# Fitting a nanobody to a NifU N-terminal domain

How does a binder grip a patch where greasy strand side chains lie beside loops bearing acidic groups and exposed backbone? It has to cover the hydrophobic surface without leaving buried polar groups unpartnered. Here the binder is a nanobody, and the target is a NIF system FeS cluster assembly NifU N-terminal domain-containing protein from Clostridiaceae.

Target sequence: MATVPEKLAAYAKMENIMPPDAQCTGCVQGDDRLVILGFKTERKLITEIGYLSSDAKLPILHACMNALCELMKGKAVVTAGLPQRNAIAKLLSDNGTLSEADQSFAIMAELALNYAVCDYASRCKE

Starting nanobody: QVQLVESGGGLVQAEGSLRLSCLVSGDVPIILAIGWYRQAPGKQREFVARILYGGRTQYADSVRGRFTISKDNSKKTLYLQMGSLQPEDTAVYYCRLYASGFYWGQGTQVTVSS

Co-folded model of the target and the binder:
Amino acid sequence: MATVPEKLAAYAKMENIMPPDAQCTGCVQGDDRLVILGFKTERKLITEIGYLSSDAKLPILHACMNALCELMKGKAVVTAGLPQRNAIAKLLSDNGTLSEADQSFAIMAELALNYAVCDYASRCKE
Amino acid sequence: QVQLVESGGGLVQAEGSLRLSCLVSGDVPIILAIGWYRQAPGKQREFVARILYGGRTQYADSVRGRFTISKDNSKKTLYLQMGSLQPEDTAVYYCRLYASGFYWGQGTQVTVSS
């Protein structure tokens, strides 16, 4: 049975790297951190999704970003626009909640995705 | 303000080699990645290679084993060493910087003759 540290470590080790040809991107900057999330779509479904981070060694950040990427693979873009922070917390914890400090990174991941969805929406009107 | 200036393009015979440079100038904030894209006539711009923040490199399948990306942080310069060049490598090559914004260079022409 995986513990909370084991679940976090498993997600933190994933390699969902932003595709170099990502069509839609969202960027979030806080303090001295920068994160870009990007995805590709076909027929309004997310086919590839990943991120780039300026922080190579913050497990909770990488766990939240990778958990979000795993949740969104194959999903409709409209679903990606819904709140995701609690779904991230559910994957990374036994009781579905993270500490306030850790939850801030789930929120950061959600914001990056929201901006990428906004980018998608602006491209569809072109 | 960031500027990217590519150089080193030119005409080369098939199986030849060429080294491209990209000088990064200006006040650059946090960099997430830097890399090369190319656009052949009548085609969409395509990824060639990039270096991620932690130093990991990625290559398009069409250039893996033939091209080598590198950087010299002291000179603020990104390089692309291109070997075993073929006519289908003919394109304008662009430098791209991933940061809080999108930055592209003006491009440098590479022409590979048979």

All structures and binding outcomes here are computed predictions, not measurements. Numbering runs sequentially along each chain, without an antibody scheme.

At the start, the binder's CDR1 loop rests on the target's strands around Leu34, CDR2 reaches target Glu15, Ile17, Met18 and Ser54, and framework residues meet target Pro20. CDR3 touches target Met18, Thr25 and Leu52. Each mutant is made from, and compared with, the best design so far: the incumbent.

## Tyr98 to Phe and Ser100 to Tyr

Which label fits this CDR3 pair: beneficial, detrimental or neutral?

Result: Detrimental to predicted binding. The nanobody adopts a different pose. Binder Tyr98 lies against target Met18 and Leu52, whereas Phe98 meets Gln29 and Leu34. Position 100 trades glancing contact with target Cys27, Gln29 and Leu34 for packing against Ala56. Neither mutation is kept.

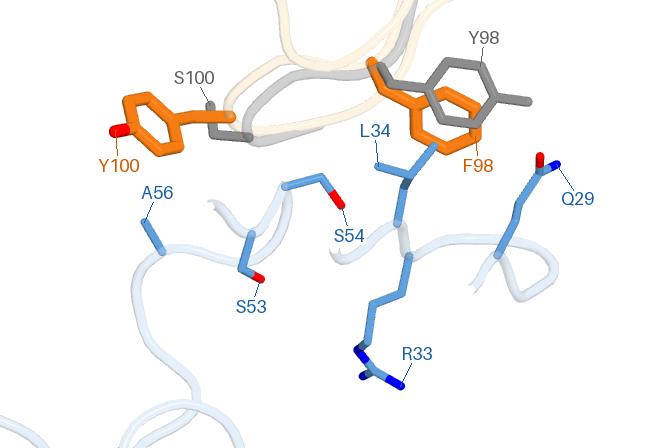
Tyr98 to Phe and Ser100 to Tyr near target Gln29, Leu34 and Ala56, with the old binder laid onto the new pose (old side chains gray, new orange, target blue). These views use one predicted model apiece and draw its polar contacts as dashes; the text goes by what most predictions agree on, which may be fewer bonds.

## Tyr98 to Phe

Is this single mutant going to bind the target worse?

Result: Yes, it is predicted to bind worse. Removing just the hydroxyl again changes the pose, moving the ring from target Met18 and Leu52 to Gln29 and Leu34. A polar group here may help set the orientation. The starting design remains the incumbent.

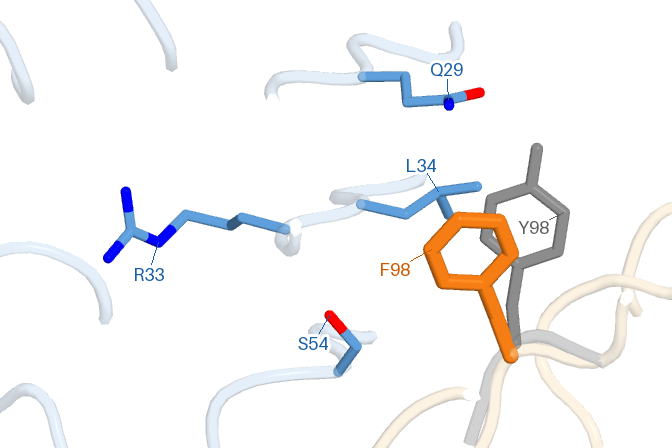
Tyr98 to Phe near target Gln29 and Leu34, with the old binder laid onto the new pose.

## Tyr53 to Phe

What's the binding verdict on removing this CDR2 hydroxyl?

Result: Indifferent, with no real predicted change. Either ring rests against target Ser54, so the hydroxyl seems to add little. Tyr53 stays.

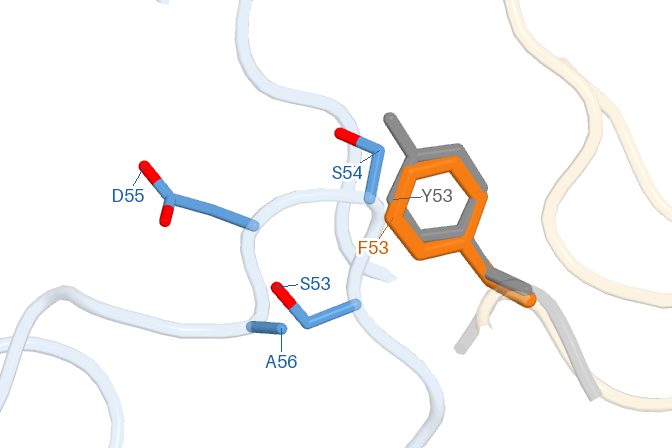
Tyr53 to Phe beside target Ser53, Ser54 and Asp55.

## Thr57 to Leu and Ala99 to Ser

Does this mutant lose affinity for the target?

Result: No, predicted affinity is preserved. CDR2 position 57 makes no lasting contact either way. In CDR3, Ala99 grazes target Leu34 and Ile36, and serine adds only a brush with Cys27. Both positions appear peripheral, and the incumbent stands.

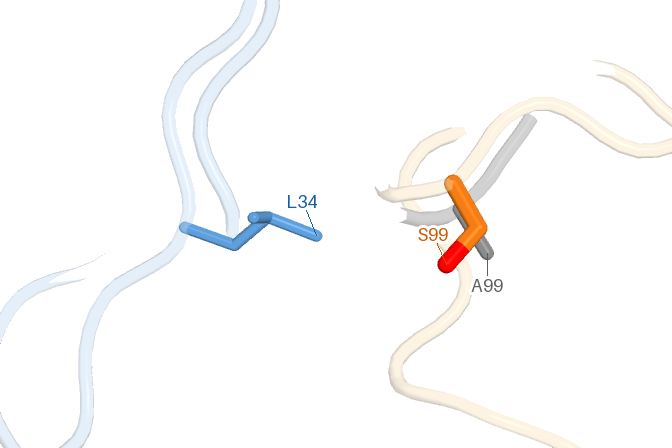
Ala99 to Ser beside target Leu34.

## Tyr98 to Asn and Ser100 to Arg

Would you rate this pair positive, negative or null for affinity?

Result: Positive, the prediction says. The small, polar Asn98 gives up the ring's packing and only skims target Met18 and Ile36. Arg100 lies along target Gln29 and hydrogen-bonds to it, where serine hardly reaches. That bond plausibly helps, although the two contributions cannot be separated. This mutant becomes the incumbent.

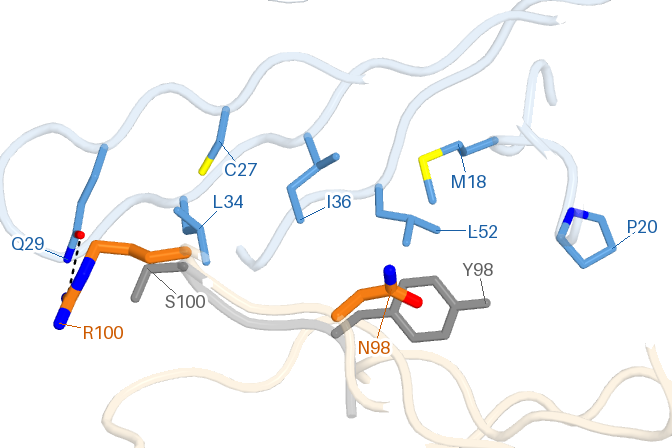
Tyr98 to Asn and Ser100 to Arg among target Met18, Gln29, Ile36 and Leu52.

## Ile30 to Val and Ala33 to Val

How would you describe the impact of these CDR1 mutations on binding?

Result: Strongly negative, as modelled. Position 30 still meets target Leu34, and Val33 presses on target Leu52, which alanine only grazes. Binder Leu52 and Asn98 gain packing, but binder Leu32 loses target Leu52, and Phe102 loses target Thr25 and Ile36. Extra bulk at 33 may displace its neighbors, though shortening Ile30 could also matter. Both are dropped.

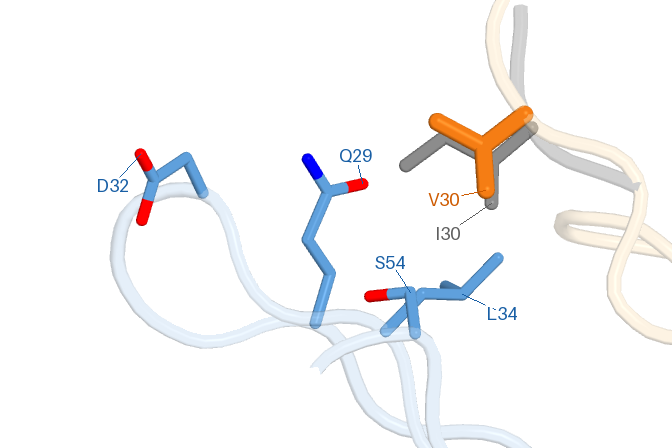
Ile30 to Val near target Asp32 and Leu34.

## Arg100 to Glu

Is this charge reversal beneficial, detrimental or neutral?

Result: Detrimental to expected affinity. Glu100 settles against target Leu34, giving up arginine's hydrogen bond and packing with Gln29. A carboxylate is probably a poor partner for leucine, and the loss suggests that reaching Gln29 matters. Arg100 stays.

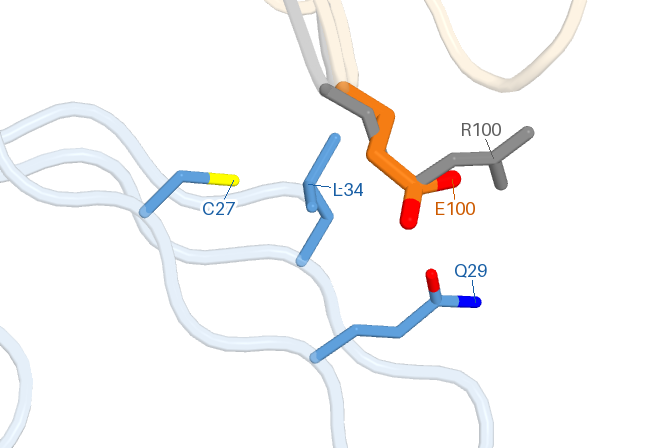
Arg100 to Glu near target Cys27, Gln29 and Leu34.

## Tyr53 to Lys

Is the lysine mutant going to bind the target worse?

Result: No, it is predicted to bind better. In the incumbent, Tyr53 both touches target Ser54 and hydrogen-bonds to its backbone. Lysine keeps only the packing, so the contacts do not explain the gain. Attraction to nearby target Asp55 is one possibility. Lys53 joins the incumbent.

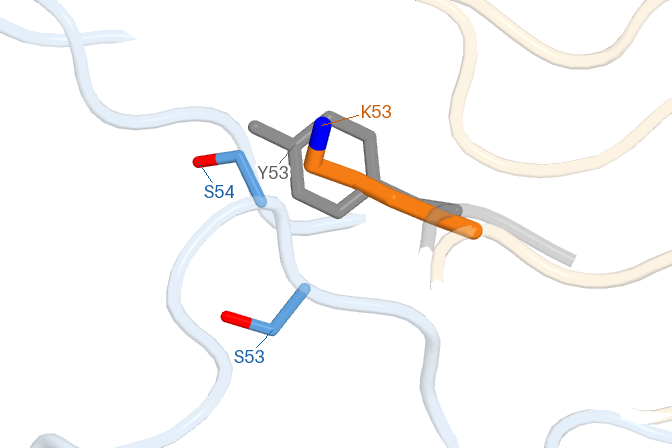
Tyr53 to Lys beside target Ser53 and Ser54.

## Arg56 to Lys

What's the binding verdict on exchanging these cations in CDR2?

Result: Indifferent, as computed binding hardly moves. Lysine preserves the salt bridge to target Glu15 but loses arginine's packing against Ile17, suggesting that charge matters more than shape here. The incumbent keeps Arg56.

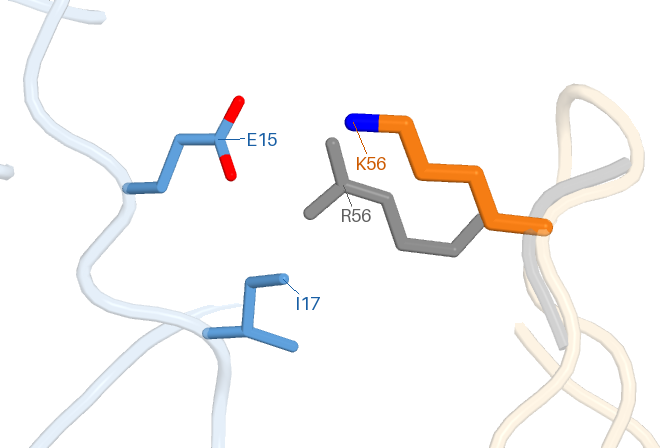
Arg56 to Lys beside target Glu15 and Ile17.

## Ala33 to Trp and Arg50 to Tyr

Does this doubly aromatic mutant lose affinity?

Result: Yes, much of the predicted affinity is lost. In the incumbent, Ala33 brushes target Leu52, while CDR2's Arg50 hydrogen-bonds to the target's Met18 backbone and lies against Pro20. The mutant has no reliable pose, so crowding by the rings is only a guess. It is discarded.

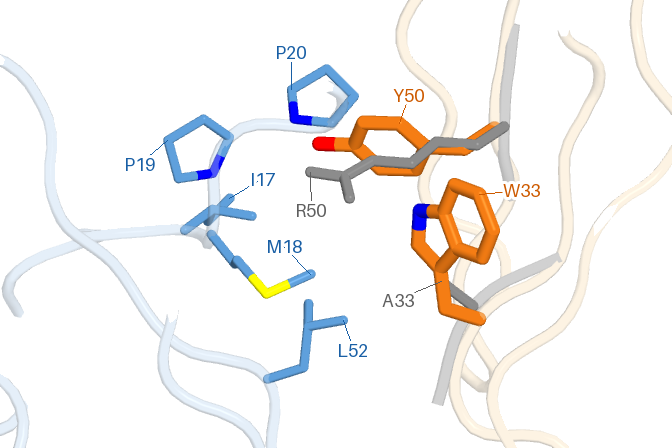
Ala33 to Trp and Arg50 to Tyr, laid onto the earlier pose near target Met18, Pro20 and Leu52.

## Arg50 to Leu and Leu52 to Tyr

Would you rate this CDR2 pair positive, negative or null?

Result: Negative for modelled affinity. Leu50 still touches target Pro20, but its side chain cannot hydrogen-bond to Met18. Binder Tyr52 keeps target Ile17 and adds target Leu52, while binder Phe102 loses Ile36. The added packing apparently fails to repay the losses, and the incumbent stands.

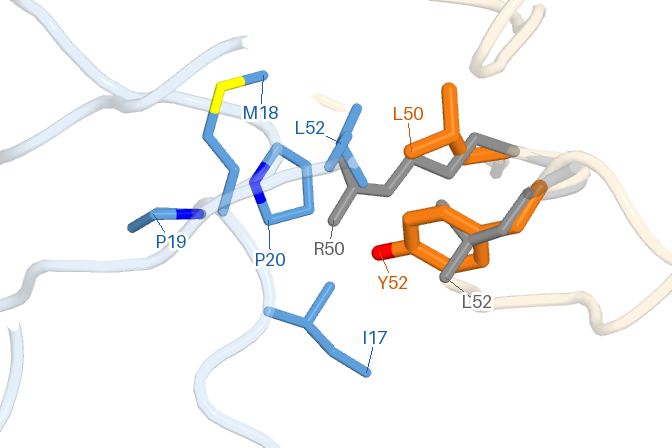
Arg50 to Leu and Leu52 to Tyr near target Ile17, Met18, Pro20 and Leu52.

## Leu52 to Val and Lys53 to Leu

How would you describe the impact of these neighboring mutations?

Result: Negative, according to the prediction. The shorter Val52 touches target Leu52 instead of Ile17, Leu53 stays against target Ser54, and binder Ile30 loses target Leu34. Reduced reach at 52 or lost charge at 53 could be responsible. Neither is kept.

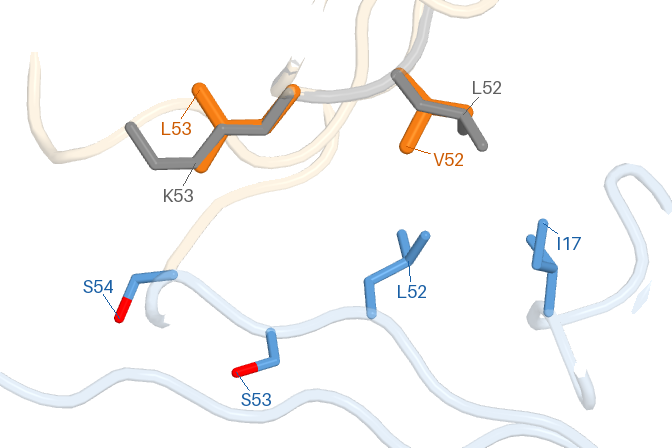
Leu52 to Val and Lys53 to Leu near target Ile17, Leu52 and Ser54.

## Arg50 to Tyr and Phe102 to Leu

Which label would you choose: beneficial, detrimental or neutral?

Result: Detrimental, with a large predicted loss. Tyr50 retains the hydrogen bond to the target's Met18 backbone and the contact with Pro20, and binder Arg96 gains a bond to Pro20's backbone. In CDR3, Leu102 loses phenylalanine's contacts with target Thr25 and Ile36. These shifts do not readily explain so large a drop, which may involve arginine's charge or shape. The incumbent stands.

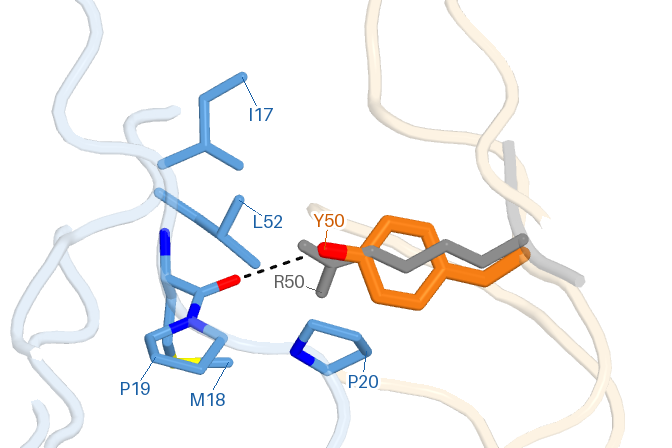
Arg50 to Tyr near target Met18, Pro19 and Pro20.

## Ile30 to Leu and Ala33 to Lys

Is this CDR1 mutant going to bind worse?

Result: Yes, far worse in the prediction. No dependable pose emerges. The incumbent's Ile30 rests on target Leu34 and its Ala33 just reaches target Leu52. A long, charged lysine may fit badly beside that leucine, but its effect is not isolated. Both mutations are dropped.

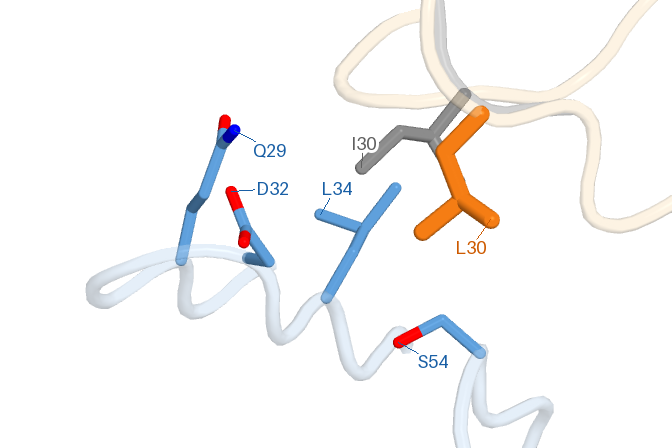
Ile30 to Leu, laid onto the earlier pose near target Asp32 and Leu34.

## Arg56 to Lys and Phe102 to Pro

What's the binding verdict on this combination?

Result: Favorable, with stronger predicted binding. Lys56 keeps the salt bridge to target Glu15 and gives up Ile17. Pro102 loses the ring's contacts with target Thr25 and Ile36, while binder Asn98 gains packing against target Leu52. Lys56 alone is neutral in the same background, which points to proline, at least in this pairing. Its restricted backbone may seat CDR3 better. Both mutations join the incumbent.

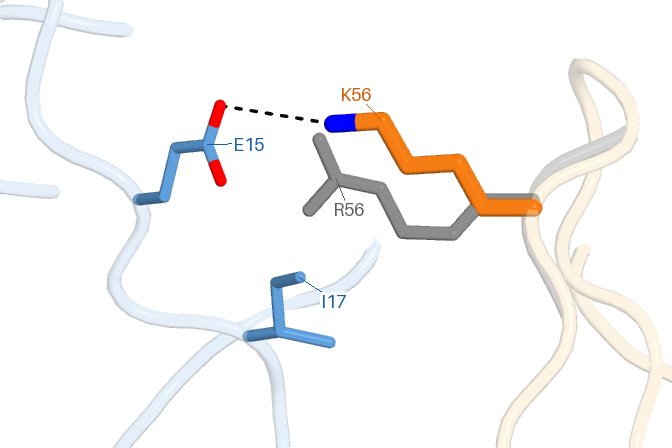
Arg56 to Lys with target Glu15 and Ile17.

## Ile30 to Tyr and Leu52 to Met

Does this mutant lose affinity for the target?

Result: Yes, predicted affinity falls. Tyr30 keeps target Asp32 and Leu34, adds Arg33 and Ser54, and hydrogen-bonds to Asp32's backbone. Met52 keeps target Ile17 and adds target Leu52, while binder Gln58 reaches Pro20. The contacts leave the loss unexplained, a reminder that touching more need not mean fitting better. The incumbent stands.

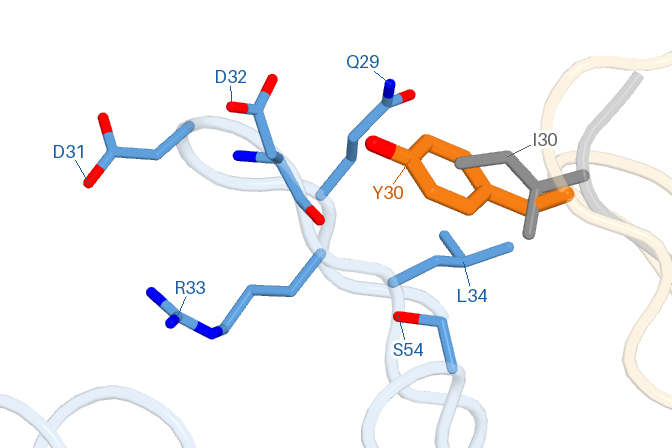
Ile30 to Tyr among target Asp32, Arg33, Leu34 and Ser54.

## Arg50 to Pro and Arg96 to His

Would you rate replacing these arginines positive, negative or null?

Result: Strongly negative for predicted affinity. The mutant cannot be placed with confidence. Proline cannot supply Arg50's side-chain bond to the target's Met18 backbone and may distort the binder's strand. CDR3's Arg96 only skims target Pro20, but its replacement could contribute too. Neither is kept.

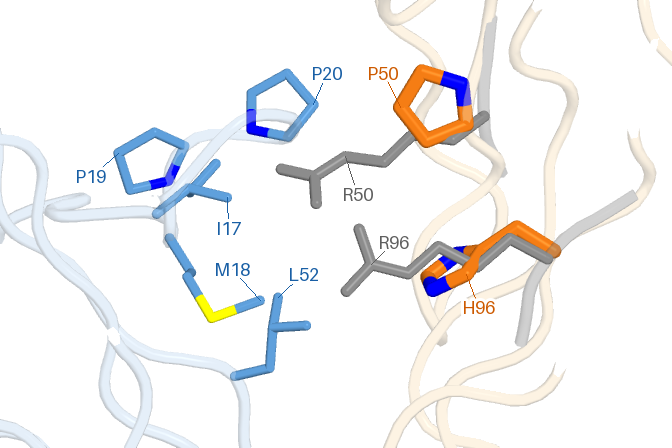
Arg50 to Pro and Arg96 to His, laid onto the earlier pose near target Met18 and Pro20.

## What this target wants

The best design carries Tyr53 to Lys, Arg56 to Lys, Tyr98 to Asn, Ser100 to Arg and Phe102 to Pro. It is predicted to bind far better than the start, with a confidently modelled interface.

Final nanobody: QVQLVESGGGLVQAEGSLRLSCLVSGDVPIILAIGWYRQAPGKQREFVARILKGGKTQYADSVRGRFTISKDNSKKTLYLQMGSLQPEDTAVYYCRLNARGPYWGQGTQVTVSS

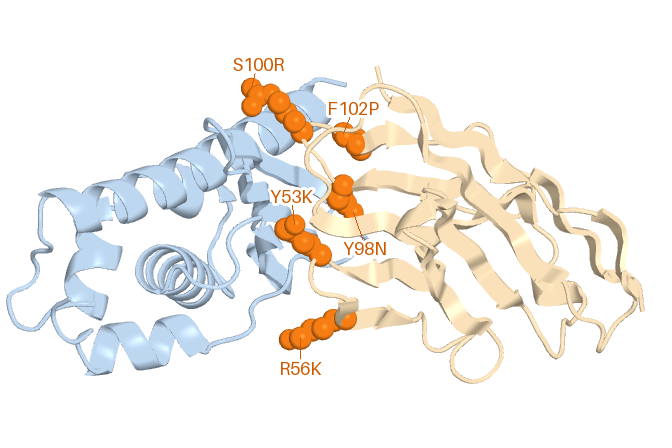
The final complex, with the target pale blue, the binder pale orange and the mutated side chains as orange spheres.

The predictions favor a hydrophobic center with polar anchors around it. Binder Ile30 and Leu32 together cover target Leu34, Ile36 and Leu52, while binder Leu52 meets target Ile17. Binder Tyr37, Phe47 and Arg50 surround target Pro20, with Tyr37 and Arg50 bonding to the loop's backbone. Leu32, Tyr37 and Phe47 are never varied, so their importance is inferred from contacts alone.

Around that center, the predictions favor lysine at binder position 53, a cation at 56 for target Glu15, and arginine at 100 for target Gln29. They also favor a CDR3 with polar Asn98 and a proline at 102 that need not touch the target.

They disfavor Phe98 and Glu100. Every mutant that enlarges binder Ala33 or replaces binder Ile30, Arg50 or Leu52 also fares worse, although these changes always come in pairs, so individual blame remains uncertain.